A single lysine on a loop of Cryptosporidium Elongin-C is the landmark of this site: the starting antibody Fv surrounds it with acidic side chains, nonpolar surface and a backbone hydrogen bond.

The target sequence: MSENKAEEKLKYVTLISQEGDEFQVETRLTKHIPTLDEKQIKNKTITFDFITSKHMKRVIEYLEFKDNYISRKNNENINFNVDEDEALDLLIIADKLGL

The starting Fv: VH: EVQLQQSGAELVRPGALVKLSCKASGFKYPKMPMHWVKQRPEQGLEWIGRINLGDGKTIYDPKFQGKASITADTSSNTAYLQLSSLTSEDTAVYYCARRNPIEESEIDIYWGQGTSVTVSS VL: DIQMTQSPASLSVSVGETVTITCRASENILESVAWYQQKQGKSPQLLVYAADILADGVPSRFSGSGSGTQYSLKINSLQSEDFGNYYCQHSYNTPSWTFGGGTKLEIK

In silico complex, binder last:
């Protein structure tokens, strides 16, 4: 994370929602989606026809949370909050992504 | 086979109204948004707007609000561009265009052949 | 709105030369850039998307690059069929498409 970041050029992948909206995310976040293969990541654009734009924003927030959690130091208590009205939908999406 | 087939050329009078069509076939994601783009003679490309074929929502460039109306018939996979109160500034080729990811990780954007609209007094 | 400034507006070059066309965005667009070729009387054709991914069937003499606010399309060893107009486009953080002003590539 930290020692190579200043010298490394950031790269992005486009996630496309069910509605066809584009969401650019840093490529390293895709490492947290085990159902993706190298071909999908290499081509830098991935369509998820089961994820609405609203839920895509939440998925990206979770991926950022997970990426940050893995790189954190001890003693920090950070939780990812899920609202009751979205919980079932996000659980189904997480299952399909292998999260 | 992926295709975007646009309607034929139009020669119309100032103040008139014209409705252009774009029929899509062969797309993996048939509800992906359809975009409309204007190109005046020897000029660049101007985005007009799009329609989401899944829910019918439209979004327009502010320059075309009041000028352009985008609709769709999902049963025929056809999008329409209506232009009203035509002036010589509306003389252009009008394209439809749409994303077609060939595989989940690839993007290819297809363009129709264009429809020429000539506004002549 | 995020503007795209494309340069040069025109180029006169010979077959076999290398050409670079540049687009600058007014804000960081996170590589949400596509490049199109348009030959006279034809619709635009996608060359590059996501700043540096070649579209299917595009010859390898074309390449895209860039990050942040600055992006380029490079054509190595120019061929006679490469003359025409080129456009950059972004769709960053918007459902809309924003095109650069275009570059006319002419034979010298």

All structures and binding outcomes here are computational predictions, not experimental measurements. Numbering runs sequentially along each chain.

That lysine is target K44, and it pairs with VL E31 and D52. Elsewhere, target D21 and E22 form salt bridges with VH R50 and R99, and the tip of CDR-H3 meets a helix at K39 and Q40. Each candidate is built on the best design so far, the reference, and compared with it.

## Candidate 1: VL 32

VL S32Y is expected to reduce affinity. The serine in CDR-L1 sits against target Q24, and a tyrosine ring may need more room than this spot offers. The variant cannot be placed reliably, so crowding is only an inference.

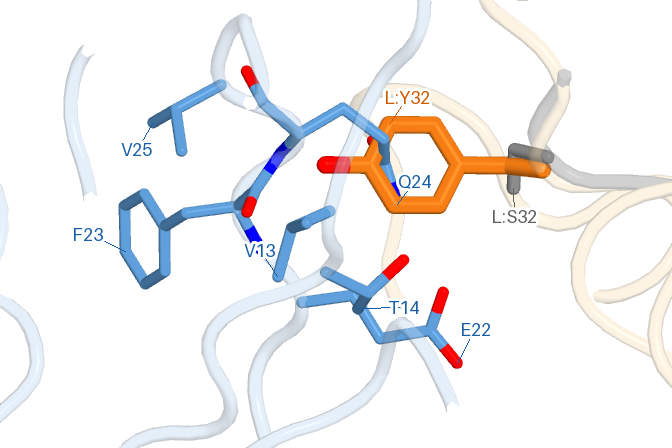
VL S32Y laid onto the reference pose near target E22 and Q24, with the old side chain gray, the new one orange and target residues blue. Each close-up shows one of several predicted models, with close polar atoms joined by dashes; the text counts only contacts that most of the models share.

## Candidate 2: VH 99, VL 32 and 92

VH R99L, VL S32N and VL Y92P together are disfavored by the calculation. The arginine lies against target I16 and pairs with E22, while both VL residues touch Q24. Leucine cannot form that salt bridge, and proline constrains CDR-L3, but the pose is uncertain and the effects are inseparable.

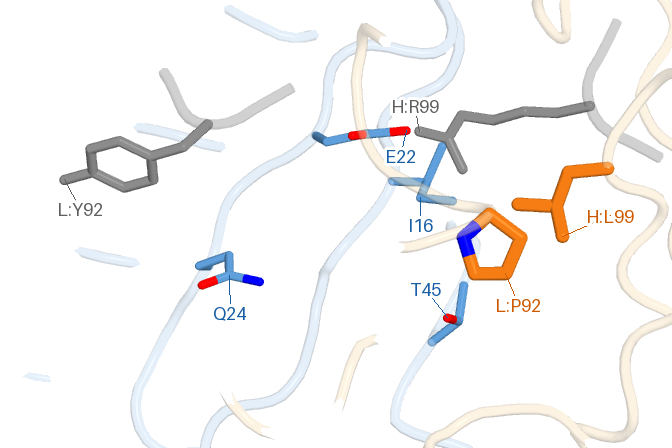
VH R99L and VL Y92P with target I16, E22 and Q24.

## Candidate 3: VH 29, 99 and 105

With VH Y29F, R99F and S105A, the modelled interaction gets weaker. The original residues contact target T47 and D49, I16 and E22, and K39 and Q40, respectively. The substitutions strip hydroxyls and a positive charge from a largely polar interface, a plausible cost, though no dependable pose confirms it.

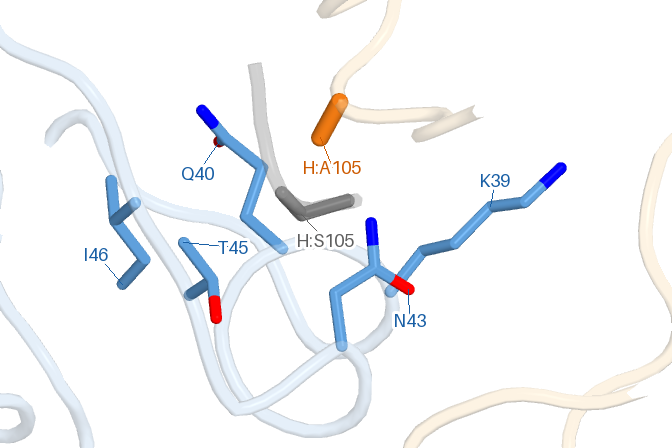
VH S105A with target K39, Q40 and N43.

## Candidate 4: VL 32 and 52

VL S32G with D52S is expected to hurt. Glycine removes the side chain touching target Q24, and serine removes the CDR-L2 charge that pairs with K11 and K44. The salt bridges seem the greater loss, but the new contacts are unresolved.

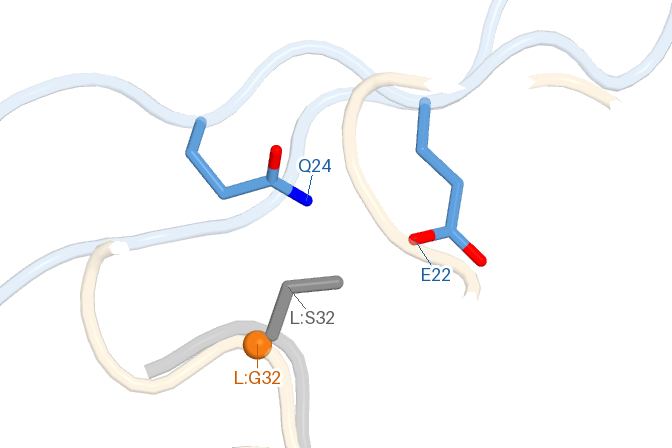
VL S32G laid onto the reference pose near target E22 and Q24.

## Candidate 5: VH 29 and VL 52

The modelled interface deteriorates with VH Y29H and VL D52H. A smaller ring replaces the tyrosine against target T47 and D49, and a mostly neutral histidine is a poor substitute for aspartate between K11 and K44. With the placement in doubt, either could be responsible.

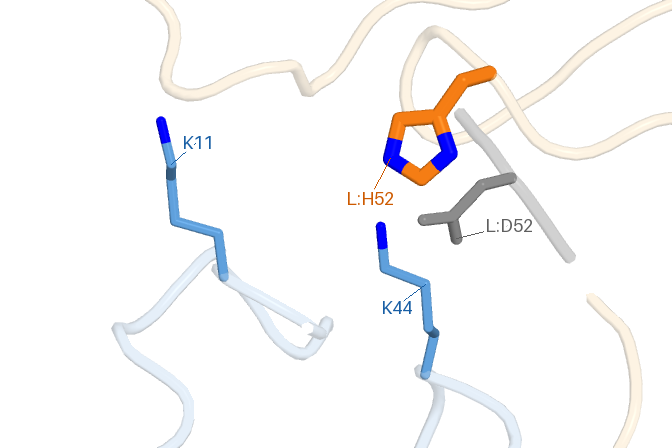
VL D52H with target K11 and K44.

## Candidate 6: VH 104 and VL 30

The calculation disfavors VH E104T combined with VL L30M. The glutamate hydrogen-bonds to target Q40, and the leucine rests on Y12 and Q24. Threonine may be too short to reach the helix, although we have neither a trustworthy pose nor a separate test of methionine.

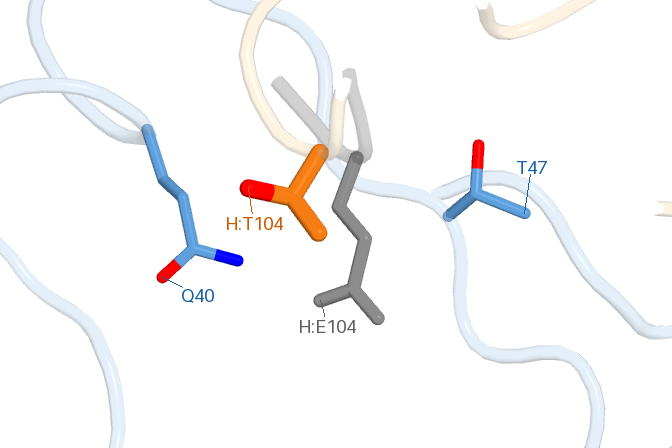
VH E104T with target Q40 and T47.

## Candidate 7: VH 103

VH E103W is expected to lower affinity. This CDR-H3 glutamate only grazes target K39, and the variant has no settled placement. The contacts explain little; lost attraction to the lysine and added bulk are both possibilities.

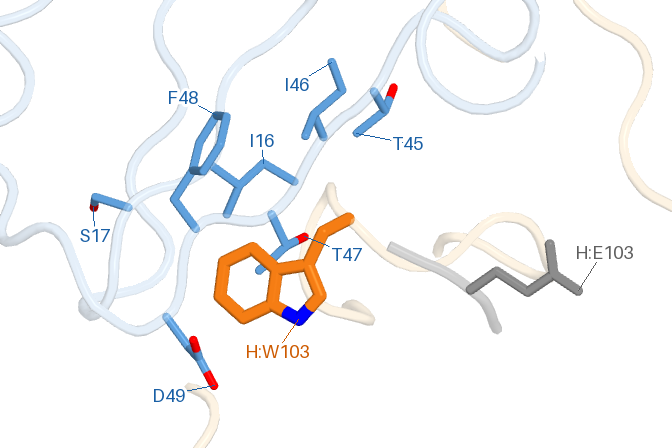
VH E103W laid onto the reference pose near target T45, I46 and T47.

## Candidate 8: VH 29

VH Y29V weakens the modelled interaction. In CDR-H1, tyrosine spreads across target T47 and D49. A short, branched valine probably cannot cover that surface, though its position is uncertain.

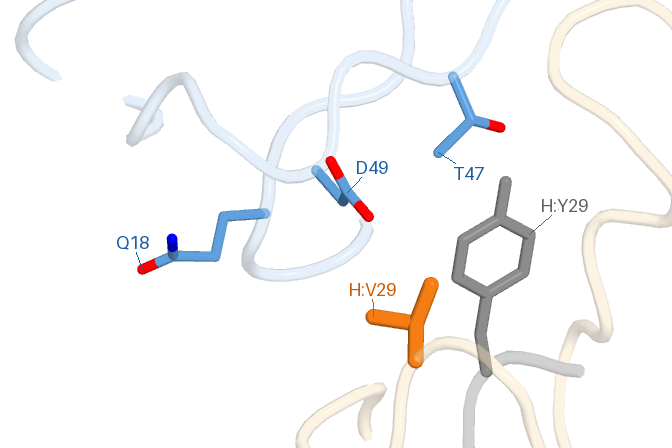
VH Y29V with target Q18, T47 and D49.

## Candidate 9: VH 29

VH Y29N is disfavored by the calculation, again without a reliable pose. Asparagine offers target T47 and D49 a polar group but no ring. Since valine also falls short, tyrosine's size and shape may matter more than polarity alone.

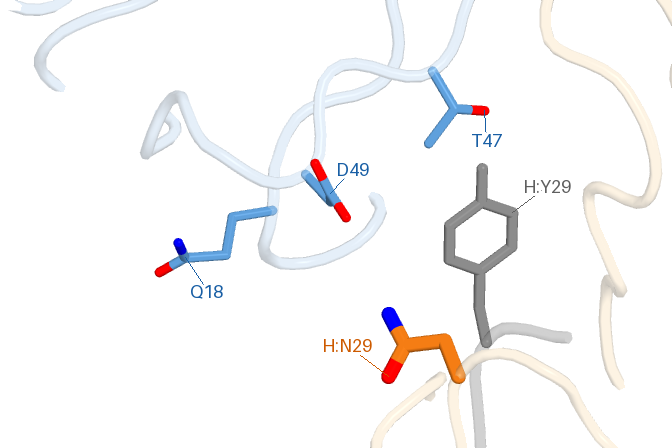
VH Y29N laid onto the reference pose near target Q18, T47 and D49.

## Candidate 10: VH 105 and 106

VH S105G with E106G is expected to enhance affinity greatly. Before, the serine lies against target K39 and Q40, and the glutamate just brushes N43. Now the G105 backbone hydrogen-bonds to N43, and G106 bonds backbone to backbone with strand residue T45.

The neighbors gain too: VH E104 settles against K39 and makes a backbone hydrogen bond to N43, while VL Y49 bonds to the N43 backbone. Glycine's small size and flexibility plausibly let CDR-H3 approach the strand closely. The pair shares the credit, and this becomes the reference.

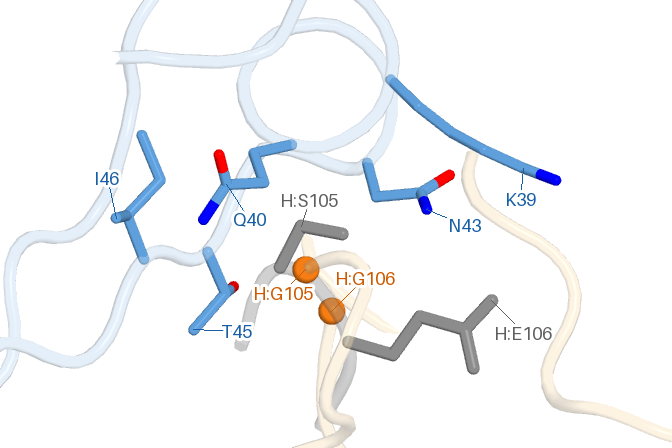
VH S105G and E106G with target K39, Q40, N43 and T45.

## Candidate 11: VH 52 and VL 92

With VH N52K and VL Y92V, the modelled interaction gets much weaker. The CDR-H2 asparagine has only a marginal contact with target E19, while the tyrosine leans on Q24. Lysine looks suited to its acidic surroundings and valine gives up a ring, but no reliable pose emerges to explain the drop.

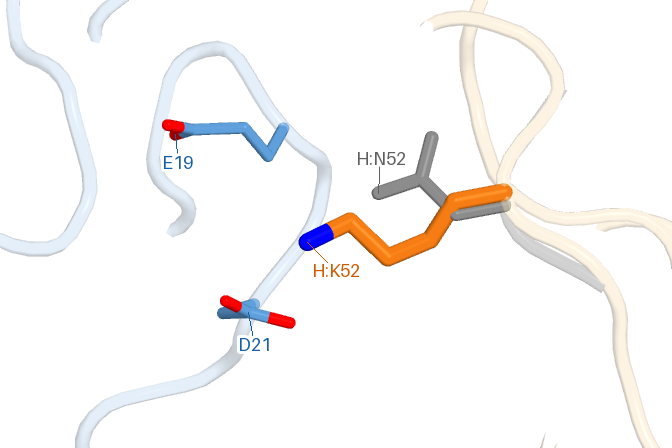
VH N52K laid onto the reference pose near target E19 and D21.

## Candidate 12: VH 104 to 106

VH E104F, G105S and G106P are expected to hurt. Phenylalanine still touches target K39 but loses the salt bridge and the backbone bond to N43. Serine only skims N43 and T45, and proline, which has no backbone NH, makes no lasting contact.

VL Y49 and A50 also lose their hydrogen bonds to N43 and K44. New contacts at I16 and Y12 apparently cannot make up for this network, so we keep the glycines.

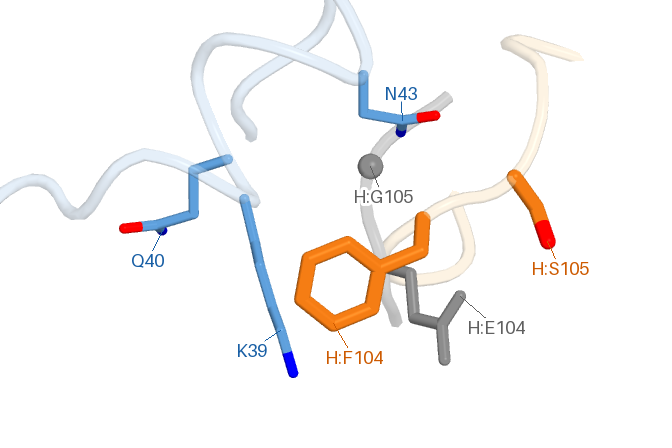
VH E104F and G105S near target K39, Q40 and N43, with the old binder laid onto the new pose.

## Candidate 13: VH 52, VL 30 and 92

With VH N52K, VL L30K and VL Y92V, the modelled interface improves. VH K52 lies along target E19 and forms a salt bridge with D21. VL K30 keeps leucine's contacts with Y12 and Q24, though not its backbone bond to Q24. VL V92 touches Q24 only lightly, and VH I107 leaves T45.

Only VL L30K separates this from candidate 11, so it makes the difference in this combination, although its contacts do not show why. All three substitutions enter the reference.

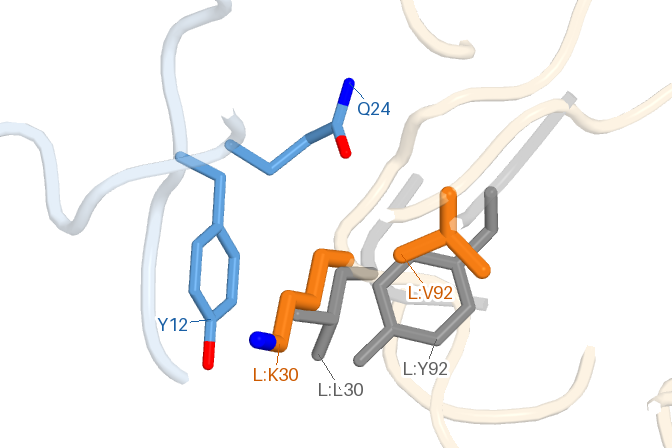
VL L30K and Y92V with target Y12 and Q24.

## Candidate 14: VH 101

VH P101T is expected to reduce affinity. Proline rests on target T47, which threonine scarcely reaches. Further along CDR-H3, G105 and G106 lose their backbone bonds to N43 and T45, even as VH I107 gains contact with I16 and T45. The proline ring may hold the loop in the shape those bonds require.

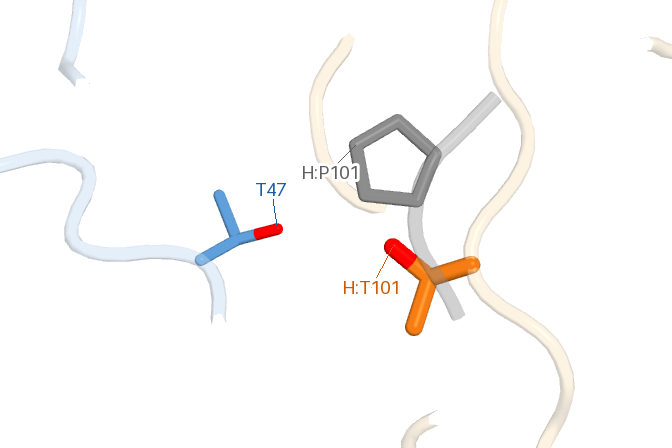
VH P101T with target T47.

## Candidate 15: VL 32

VL S32N leaves predicted affinity about the same. Asparagine touches target Q24 less than serine does, and VL S91 loses its hydrogen bond to E22. Meanwhile, VH K31 gains one to Q18 and VH I107 returns to T45. These shifts may cancel, and the reference keeps serine.

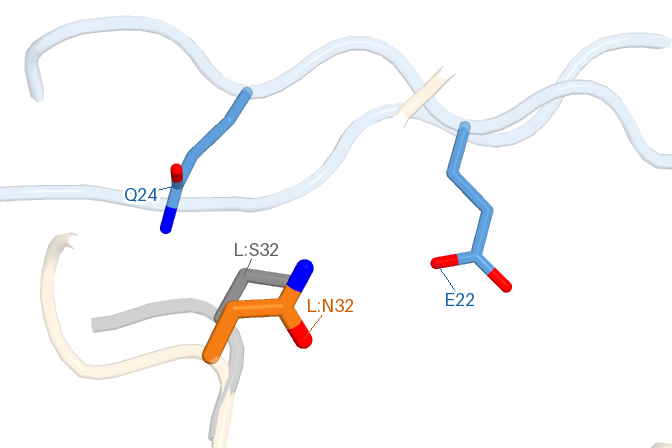
VL S32N with target E22 and Q24.

## Candidate 16: VH 104

VH E104Q leaves the modelled interaction essentially as strong as before. Glutamine, like glutamate, lies against target K39 and makes the backbone bond to N43, and VH I107 regains T45. The negative charge therefore seems dispensable here. The reference is unchanged.

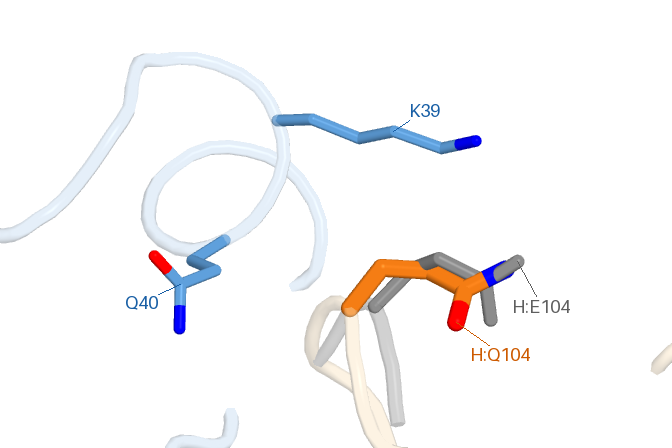
VH E104Q with target K39 and Q40.

## Candidate 17: VL 49 and 50

With VL Y49R and A50P, the modelled interface deteriorates sharply. The framework tyrosine hydrogen-bonds to the backbone of target N43, whereas arginine finds no steady partner. Alanine sits against K44 and bonds to it through its backbone, whereas proline keeps only a faint contact. Those losses, and perhaps a positive charge near K44, appear to outweigh gains at E19, Q24 and N43.

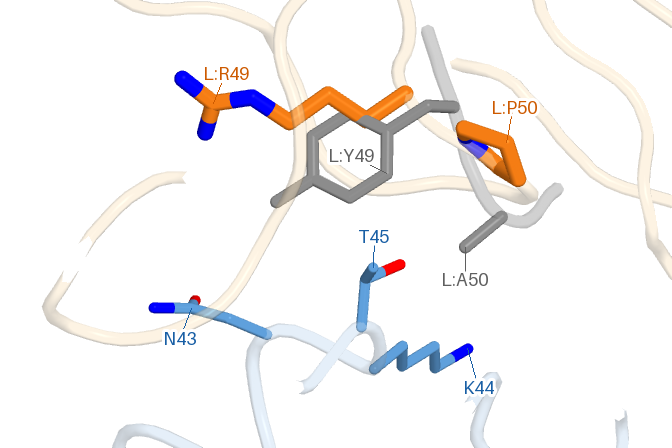
VL Y49R and A50P with target N43, K44 and T45.

## Candidate 18: VH 99

VH R99K is favored by the calculation. Lysine, like arginine, lies against target E22 and forms a salt bridge with it, while VL S91 loses its hydrogen bond to the same residue. The slimmer cation may fit better, but the contacts do not explain the gain. This becomes the reference.

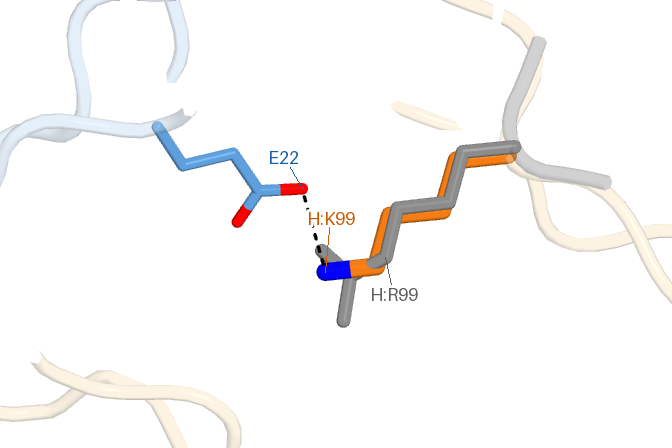
VH R99K with target E22.

## The resulting design

Candidate 18 is the best design overall, with a confidently modelled interface and predicted affinity well above that of the start. It carries VH N52K, R99K, S105G and E106G, with VL L30K and Y92V.

The final Fv: VH: EVQLQQSGAELVRPGALVKLSCKASGFKYPKMPMHWVKQRPEQGLEWIGRIKLGDGKTIYDPKFQGKASITADTSSNTAYLQLSSLTSEDTAVYYCARKNPIEEGGIDIYWGQGTSVTVSS VL: DIQMTQSPASLSVSVGETVTITCRASENIKESVAWYQQKQGKSPQLLVYAADILADGVPSRFSGSGSGTQYSLKINSLQSEDFGNYYCQHSVNTPSWTFGGGTKLEIK

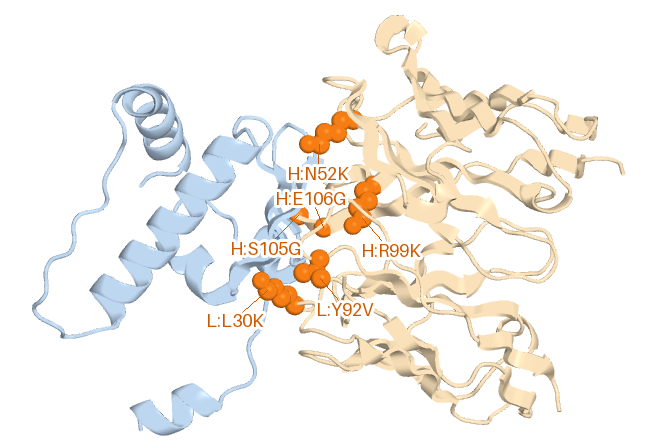
The final complex, with the target pale blue, the binder pale orange and side chains that differ from the start as orange spheres.

What, then, does this target want? The predictions favor a CDR-H3 whose backbone can reach target N43 and T45, with glycines at VH 105 and 106 and proline at VH 101 against T47. VH 104 accepts either glutamate or glutamine beside K39, and tyrosine is preferred at VH 29, over T47 and D49.

They also favor complementary charges: lysines at VH 52 and 99 for target D21 and E22, and acids at VL 31 and 52 for K11 and K44. VL Y49 and A50 supply hydrogen bonds to N43 and K44. Near target Y12 and Q24, lysine is preferred at VL 30 when VH K52 and VL V92 are present, and VL 32 tolerates serine or asparagine.

The calculations argue against large aromatics at VL 32 and VH 103, and against small side chains at VH 29. On evidence from combined substitutions only, they also discourage removing the charge at VH 99 or VL 52, or placing proline at VH 106 or VL 50, where the backbone itself bonds to the target.